A nanobody against a C_GCAxxG_C_C family protein from Butyricicoccus

Target sequence: MLKERATEYYNNGYNCAETIIRAANDEYRLGLTEEAMKLCGGFGGGMGCGKACGALCGGISAISAKLIDTKAHETPELRADCTRLVAAFNRILGDTECKNLKAKYYSGSGCLETVLLGCEALESVME

Starting nanobody, numbered sequentially along the chain: EVQLVESGGGLVQAGGSLRLSCVASGITIEDYSTAWYRQPPGNERDWVATIVSRFKVYADSVKGRFTVSRDNAKNTLYLQMNSLEPEDTATYYCWDFFNQIWGQGTLVTVSS

Predicted starting complex, target first:
């Protein structure tokens, strides 16, 4: 289950982007290597500046890994699925920006609530 | 100072039930991610359940048998353990994510 996997990763010290891509890799059998998943680490903290949510960026990375065979531009369903994920984030979480989401959900759990809501959004796309 | 104190452990026969309690001080449990872990004899500490906001999340091995909950007025986290099996024998720990603090643990022994 995606939320259970994400909980374990986040509690083990991974940031929100790392948590999502690792949990998705396990859940959806994306075949990502450790080196590939490291690429998501920099998306934490809204790319270090409170912008795009790291959990959202991790989800975008998961969609890319699932759908792209060779080139993003030659993957016609990619844009639609990424757009659906952003829409799901807005519907379920109310925003896509890290600073705004922290204002809503950050607590003594860190960003775990945002991560779990992000799991619900990603599940709605990855079916 | 943050403290977590577990209680409610003991000896129980397989198929039985126990309720563990974790009383917190120095944090408001409603606002924090708290979790139950367990350490079977001679093994590593394993995640059991987490409660955060409206989410209750369980390890596969306990899903359907264990329920995590909290009483905000008492600042207490609970673990209701039903249909206990000998494999559930472990020291059970309460853990606070933010402060990285463990309780002292409470021993649960499930006999055949």
């Amino acid at each position: 289950m995606l939320k259970e996997r994400a909980t374990e990763y986040y509690n083990n010290g991974y940031n929100c982007a790392e948590t999502i891509i690792r949990a998705a890799n396990d859940e959806y059998r994306l075949g990502l290597t450790e080196e590939a998943m490291k690429l998501c680490g920099g998306f934490g903290g809204g790319m270090g500046c409170g912008k795009a949510c790291g959990a959202l960026c991790g989800g975008i990375s998961a969609i890319s890994a699932k759908l792209i065979d060779t080139k993003a531009h030659e993957t016609p369903e990619l844009r639609a699925d990424c757009t659906r994920l952003v829409a799901a984030f807005n519907r379920i979480l109310g925003d896509t920006e890290c600073k705004n989401l922290k204002a809503k959900y950050y607590s003594g759990s860190g960003c775990l609530e945002t991560v779990l809501l992000g799991c619900e959004a990603l599940e709605s796309v990855m079916e | 100072e943050v403290q977590l104190v577990e209680s409610g452990g003991g000896l129980v026969q397989a198929g039985g039930s126990l309720r563990l309690s974790c009383v917190a001080s120095g944090i408001t449990i409603e606002d924090y991610s708290t979790a139950w872990y367990r350490q079977p004899p001679g093994n590593e500490r394993d995640w059991v359940a987490t409660i955060v906001s409206r989410f209750k999340v369980y390890a596969d091995s306990v899903k359907g048998r264990f329920t995590v909950s909290r009483d905000n007025a008492k600042n207490t986290l609970y673990l209701q353990m039903n249909s206990l099996e000998p494999e559930d024998t472990a020291t059970y720990y309460c853990w606070d994510f933010f402060n990285q603090i463990w309780g002292q643990g409470t021993l649960v022994t499930v006999s055949s």

The structures and binding effects described here may be plausible, but all are computed and none is measured.

The first step combines S33T in CDR1 with F55W and Y58H in CDR2. The nanobody's Ser33 rests against target Ser109, Phe55 lies among target Lys3, Leu116, Leu117 and Glu120, and Tyr58 only grazes target Glu4. The variant is predicted to bind far worse, and no reliable complex emerges. Tryptophan may be too bulky for the Phe55 site, but any of the three mutations could be responsible. The starting design remains the baseline.

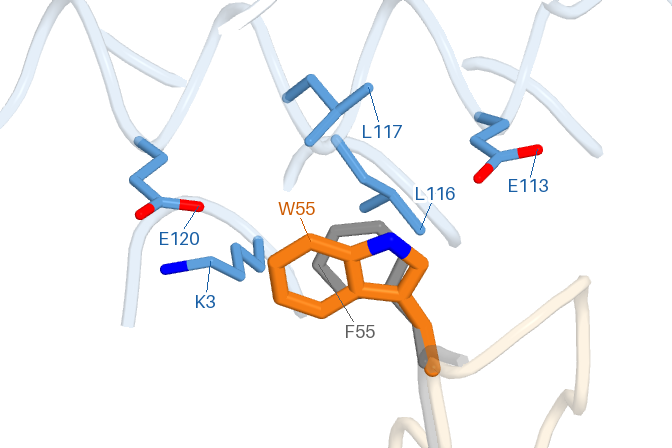
F55W near target Lys3, Leu116, Leu117 and Glu120, with the old side chain gray, the new one orange and target residues blue. Here and below, any dashes link polar atoms that lie close in one sampled model; only those that persist from model to model count as bonds in the text.

The second step makes S33A, S53R and F97Q. Ser33 meets target Ser109, Ser53 in CDR2 hydrogen-bonds to target Glu113, and Phe97 in CDR3 covers target Tyr10, Asn11 and Ser109. Predicted binding is worse, so the baseline stays. Ala33 still reaches Ser109, Arg53 touches Glu113 without the hydrogen bond, and Gln97 keeps only Tyr10. Losing the broad aromatic face at 97 is a plausible cause, though it is not tested alone here.

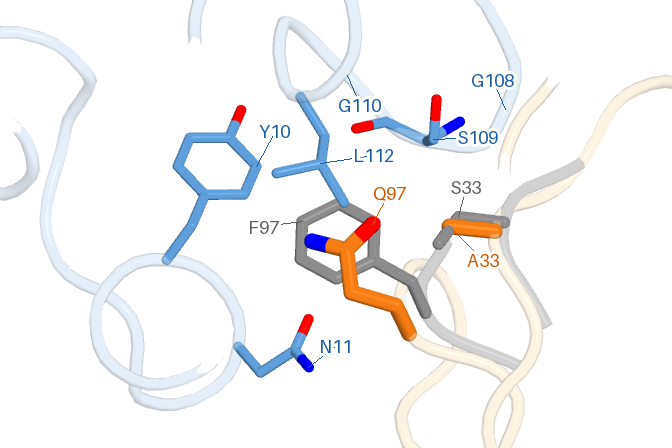
F97Q and S33A with target Tyr10, Asn11 and Ser109.

Next comes F97Y by itself, adding a hydroxyl to the ring that lies against target Tyr10, Asn11 and Ser109. This design is predicted to bind better and becomes the baseline. Tyr97 keeps the same partners, while the nanobody's Asp31 gains a backbone hydrogen bond to target Ser107. Tyrosine probably suits this rather polar patch and may help CDR1 settle against the target loop, although the hydroxyl itself shows no hydrogen bond to the target.

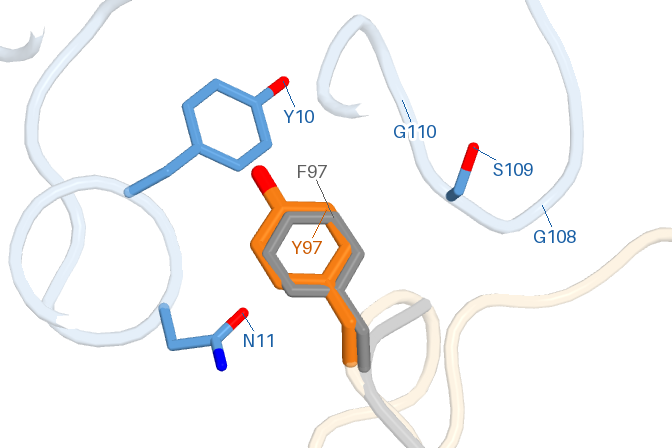
F97Y beside target Tyr10, Asn11 and Ser109.

Step four brings together Y32E, S33D and F55M. Tyr32 and Ser33 sit on the target loop at Gly108 and Ser109, respectively, and Phe55 lies against the helical patch around target Leu116 and Leu117. The prediction is for far worse binding, with no dependable placement of the nanobody, and the mutations are dropped. Two aromatic rings disappear and two negative charges arrive beside uncharged loop residues; either could be costly.

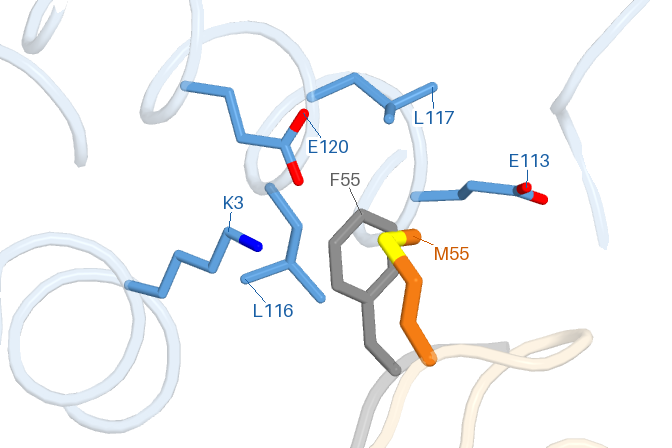
F55M among target Lys3, Leu116, Leu117 and Glu120.

S53D then replaces only the serine that hydrogen-bonds to target Glu113. The variant is predicted to bind far worse than the baseline and cannot be positioned with confidence. The likely reason is electrostatic: aspartate would bring its carboxylate up against that of Glu113, exchanging a hydrogen bond for repulsion. Ser53 stays.

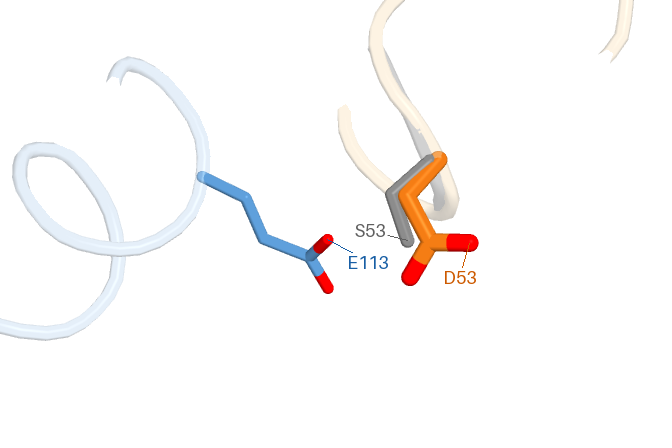
S53D next to target Glu113.

In step six, Y97M changes the CDR3 tyrosine that spans target Tyr10, Asn11 and Ser109. Binding is predicted to be far worse, and the tyrosine is kept. Met97 still touches Tyr10 and Ser109 but misses Asn11. That modest change in contacts hardly explains so large a drop, but it suggests that a flexible hydrophobic chain is a poor substitute for a flat, rigid ring.

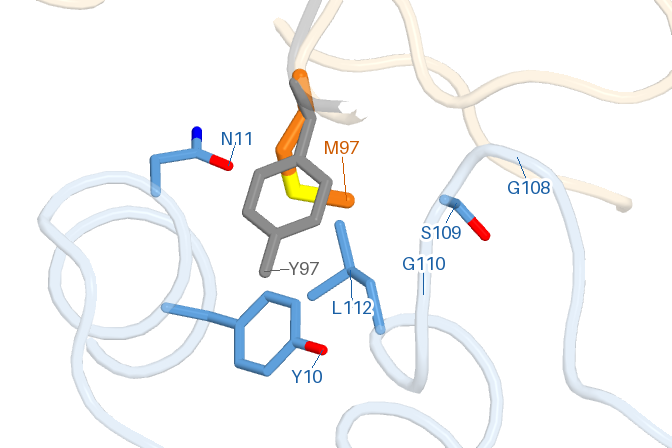
Y97M with target Tyr10, Asn11 and Ser109.

Step seven pairs T50S with Y97R. Thr50 in CDR2 leans on target Thr7, and Tyr97 occupies its patch at target Tyr10, Asn11 and Ser109. The pair is predicted to bind worse and is set aside. Ser50 only brushes Thr7 and Asn11, Arg97 retains just Tyr10, and the Asp31 backbone bond to target Ser107 is lost. The nanobody's Val52 picks up target Glu113 and Leu116, and its Val57 reaches Thr7, but these gains apparently cannot offset the thinner contact at the mutated positions.

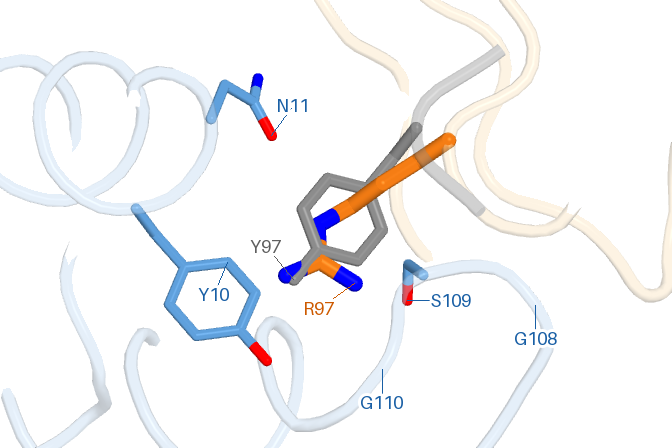
Y97R near target Tyr10, Asn11 and Ser109.

Y32T and Y97H come next, replacing the tyrosine over target Gly108 and the one against target Tyr10, Asn11 and Ser109. The result is far worse predicted binding and no trustworthy complex, leaving the baseline unchanged. Histidine is aromatic but smaller and more polar than tyrosine, and threonine offers little surface to lay over a glycine. Both may contribute.

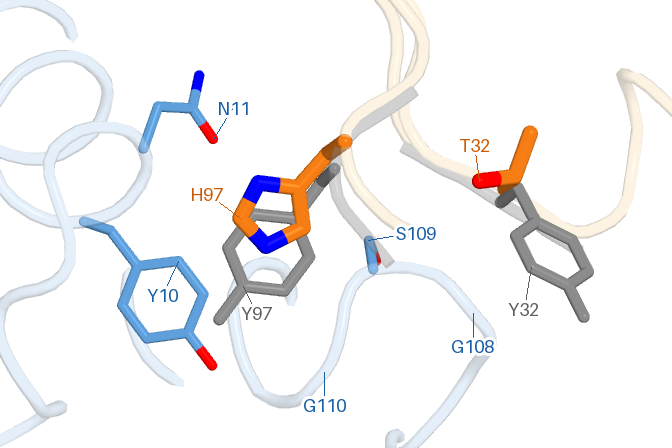
Y97H and Y32T with target Tyr10, Asn11, Gly108 and Ser109.

Step nine tests F55L alone, at the ring that contacts target Lys3, Leu116, Leu117 and Glu120. With leucine the nanobody is predicted to bind far worse, and its position becomes uncertain. Hydrophobicity by itself seems insufficient. The phenyl ring probably has the reach and shape to cover both target leucines along with the aliphatic parts of the lysine and glutamate. Phe55 is retained.

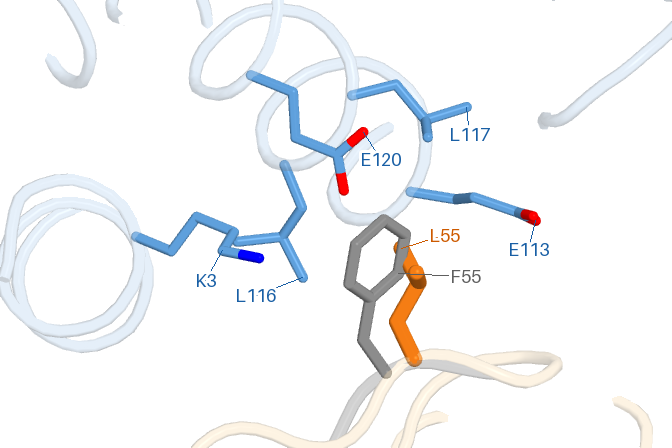
F55L facing target Lys3, Leu116, Leu117 and Glu120.

T50I follows, changing the CDR2 threonine that rests on target Thr7. It is predicted to bind far worse, without a convincing docked arrangement, so the baseline holds. Isoleucine keeps the branching of threonine but trades its hydroxyl for more hydrocarbon. With target Thr7 and Asn11 nearby, the site may need a polar group or have no room for a larger branched residue.

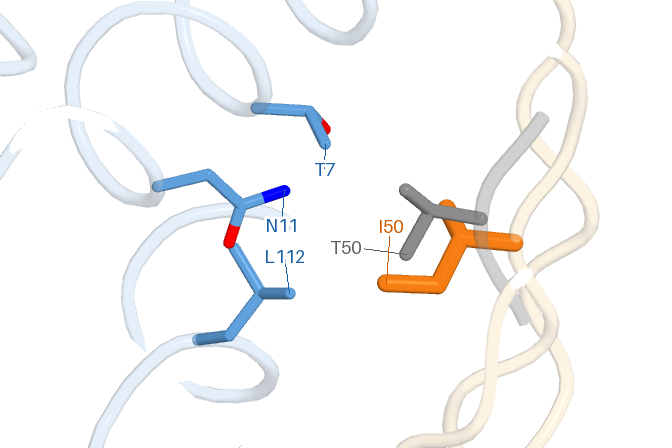
T50I near target Thr7, Asn11 and Leu112.

Step eleven is S33G, which removes the small CDR1 side chain touching target Ser109. Predicted binding is far worse, no well-defined complex forms, and the mutation is discarded. Alanine kept the Ser109 contact in step two, so the hydroxyl is apparently dispensable for docking. Glycine may instead loosen the backbone where CDR1 joins the framework.

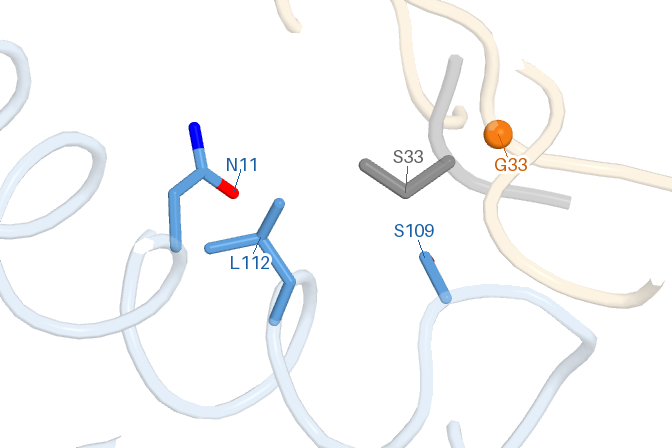
S33G with target Asn11, Ser109 and Leu112.

The twelfth step combines I29L, Y32N and Y97Q. Ile29 in CDR1 has no consistent contact with the target, whereas Tyr32 covers target Gly108 and Tyr97 meets target Tyr10, Asn11 and Ser109. This variant is predicted to bind far worse, cannot be placed reliably and is not kept. As in step eight, both tyrosines are lost together, which is the likeliest explanation, though an effect of Leu29 on the loop's shape cannot be excluded.

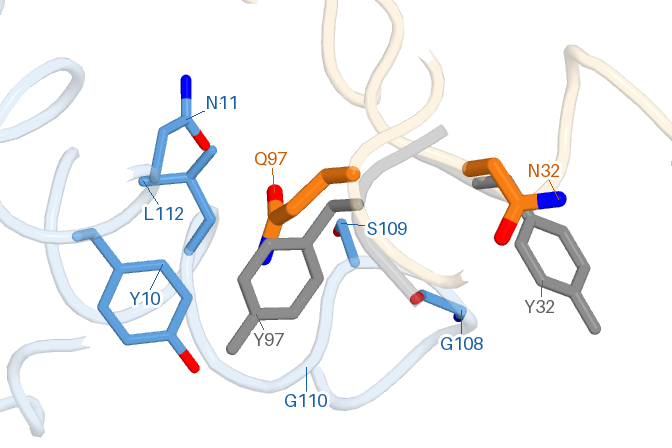
Y97Q and Y32N beside target Tyr10, Asn11, Gly108 and Ser109.

Step thirteen joins S53D, at the serine bonded to target Glu113, with Y97F, at the ring against target Tyr10, Asn11 and Ser109. The combination is predicted to bind far worse than the baseline, and the docking is unresolved. Phe97 supported a complex in the starting design, while Asp53 was enough to disrupt one in step five, so repulsion from Glu113 is probably the main cause. Neither mutation is adopted.

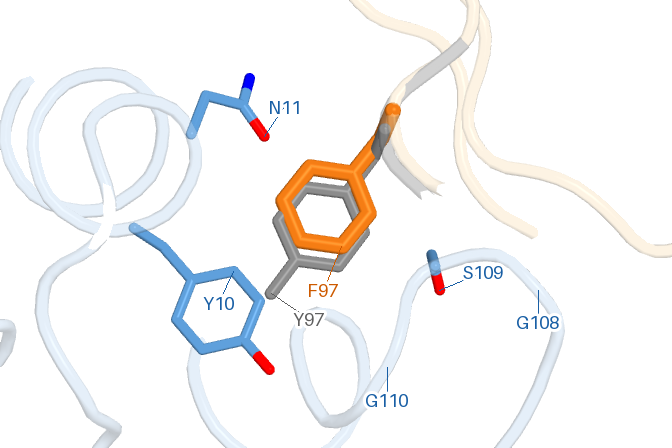
Y97F with target Tyr10, Asn11 and Ser109.

Step fourteen makes S53K and V57L, both in CDR2. In the baseline, Ser53 hydrogen-bonds to target Glu113 and Val57 touches target Glu4. The design is predicted to bind better, and both mutations go into the new baseline. Lys53 lies against Glu113, with neither the old hydrogen bond nor a defined salt bridge, while Leu57 contacts target Lys3 and Leu116 as well as Glu4. The longer leucine may fill the space between the helices better, and lysine complements the local charge. Their shares cannot be separated, and Arg53 appeared in a variant with worse predicted binding, so a positive charge is no guarantee.

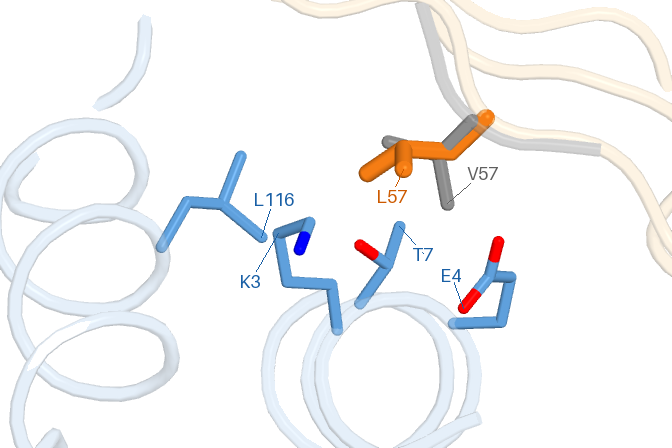
V57L among target Lys3, Glu4, Thr7 and Leu116.

D31S, S33A and T50Q are then made together. Asp31 forms backbone hydrogen bonds with target Ser107 and Gly108, Ser33 touches target Ser109, and Thr50 sits on target Thr7. Binding is predicted to be better, and all three are carried into the baseline. Ser31 only skims the target loop and Ala33 has no persistent contact, but Gln50 keeps Thr7 and adds a hydrogen bond to target Asn11. The nanobody's framework Tyr37 also hydrogen-bonds to Asn11, and its Val52 gains target Leu116. The new bonds to Asn11 plausibly outweigh the looser CDR1 contact, and a long polar residue at 50 would fit the results with serine and isoleucine. Still, no mutation in this step is tested alone.

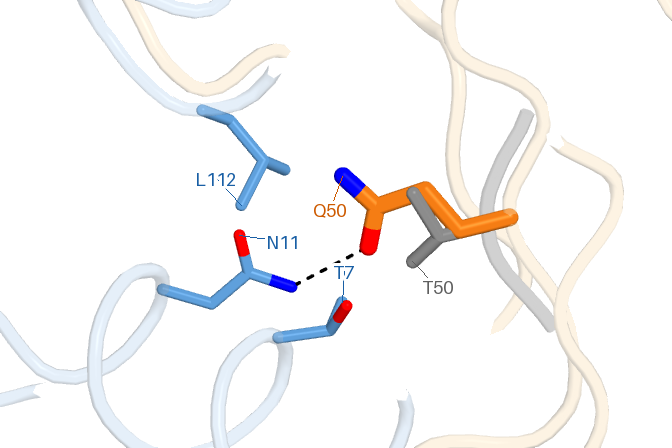
T50Q with target Thr7, Asn11 and Leu112.

Step sixteen pairs R54N with F55Y. Arg54 in CDR2 forms a salt bridge with target Glu120, and Phe55 lies against target Lys3, Leu116, Leu117 and Glu120. The variant is predicted to bind far worse, so both original residues stay. Asn54 makes no lasting contact, and Tyr55 hydrogen-bonds to Glu120 but loses Leu117. Gln50 also slips off target Thr7, and Leu57 off Lys3. The new hydrogen bond is probably poor compensation for the salt bridge and the disturbed packing.

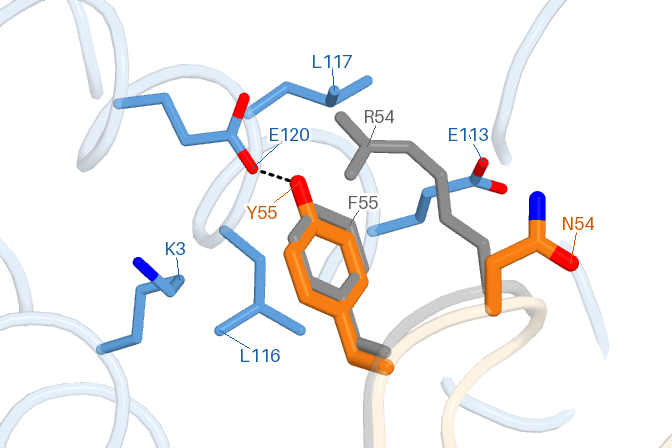
F55Y and R54N near target Lys3, Leu116, Leu117 and Glu120.

The best design overall comes from step fifteen and carries D31S, S33A, T50Q, S53K, V57L and F97Y. Its interface is modelled with confidence, and it is predicted to bind far better than the starting nanobody.

Final sequence: EVQLVESGGGLVQAGGSLRLSCVASGITIESYATAWYRQPPGNERDWVAQIVKRFKLYADSVKGRFTVSRDNAKNTLYLQMNSLEPEDTATYYCWDYFNQIWGQGTLVTVSS

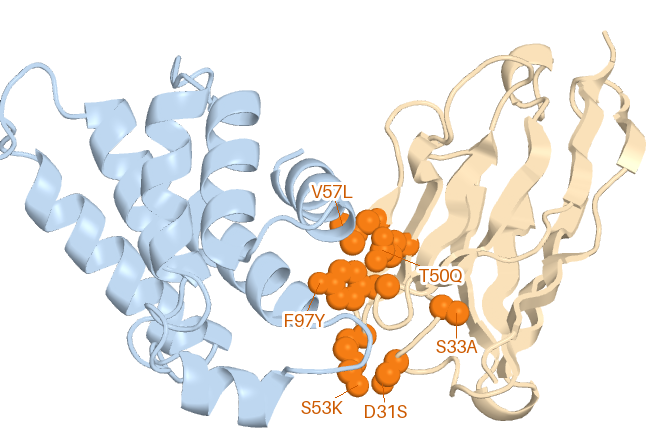
The whole final complex, with the target pale blue, the nanobody pale orange and side chains that differ from the start as orange spheres.

Against this target, the predictions favor a CDR2 that combines hydrophobic packing with complementary charge. Phe55 covers target Leu116 and Leu117, flanked by the nanobody's Val52 and Leu57, while Arg54 pairs with target Glu120 and Lys53 lies against target Glu113. Along the target's first helix, they favor polar partners for Asn11, supplied by Gln50 and Tyr37. The framework's Trp47 against target Glu4, Thr7 and Glu8 and its Lys63 salt bridge to Glu4 persist, as does Trp95 on target Asn11, though none is tested by mutation.

At the target loop, the predictions favor aromatic rings. Tyrosine does best at 97, where it finally contacts target Tyr10 and Ser109, and Tyr32 and Phe98 lie over target Gly108, although Tyr32 is only changed in combination and Phe98 never is. Position 33 appears to suit serine or alanine. The clearest things to avoid are aspartate at 53, glycine at 33, isoleucine at 50, leucine at 55 and methionine at 97, each of which is predicted to bind far worse as a single mutation.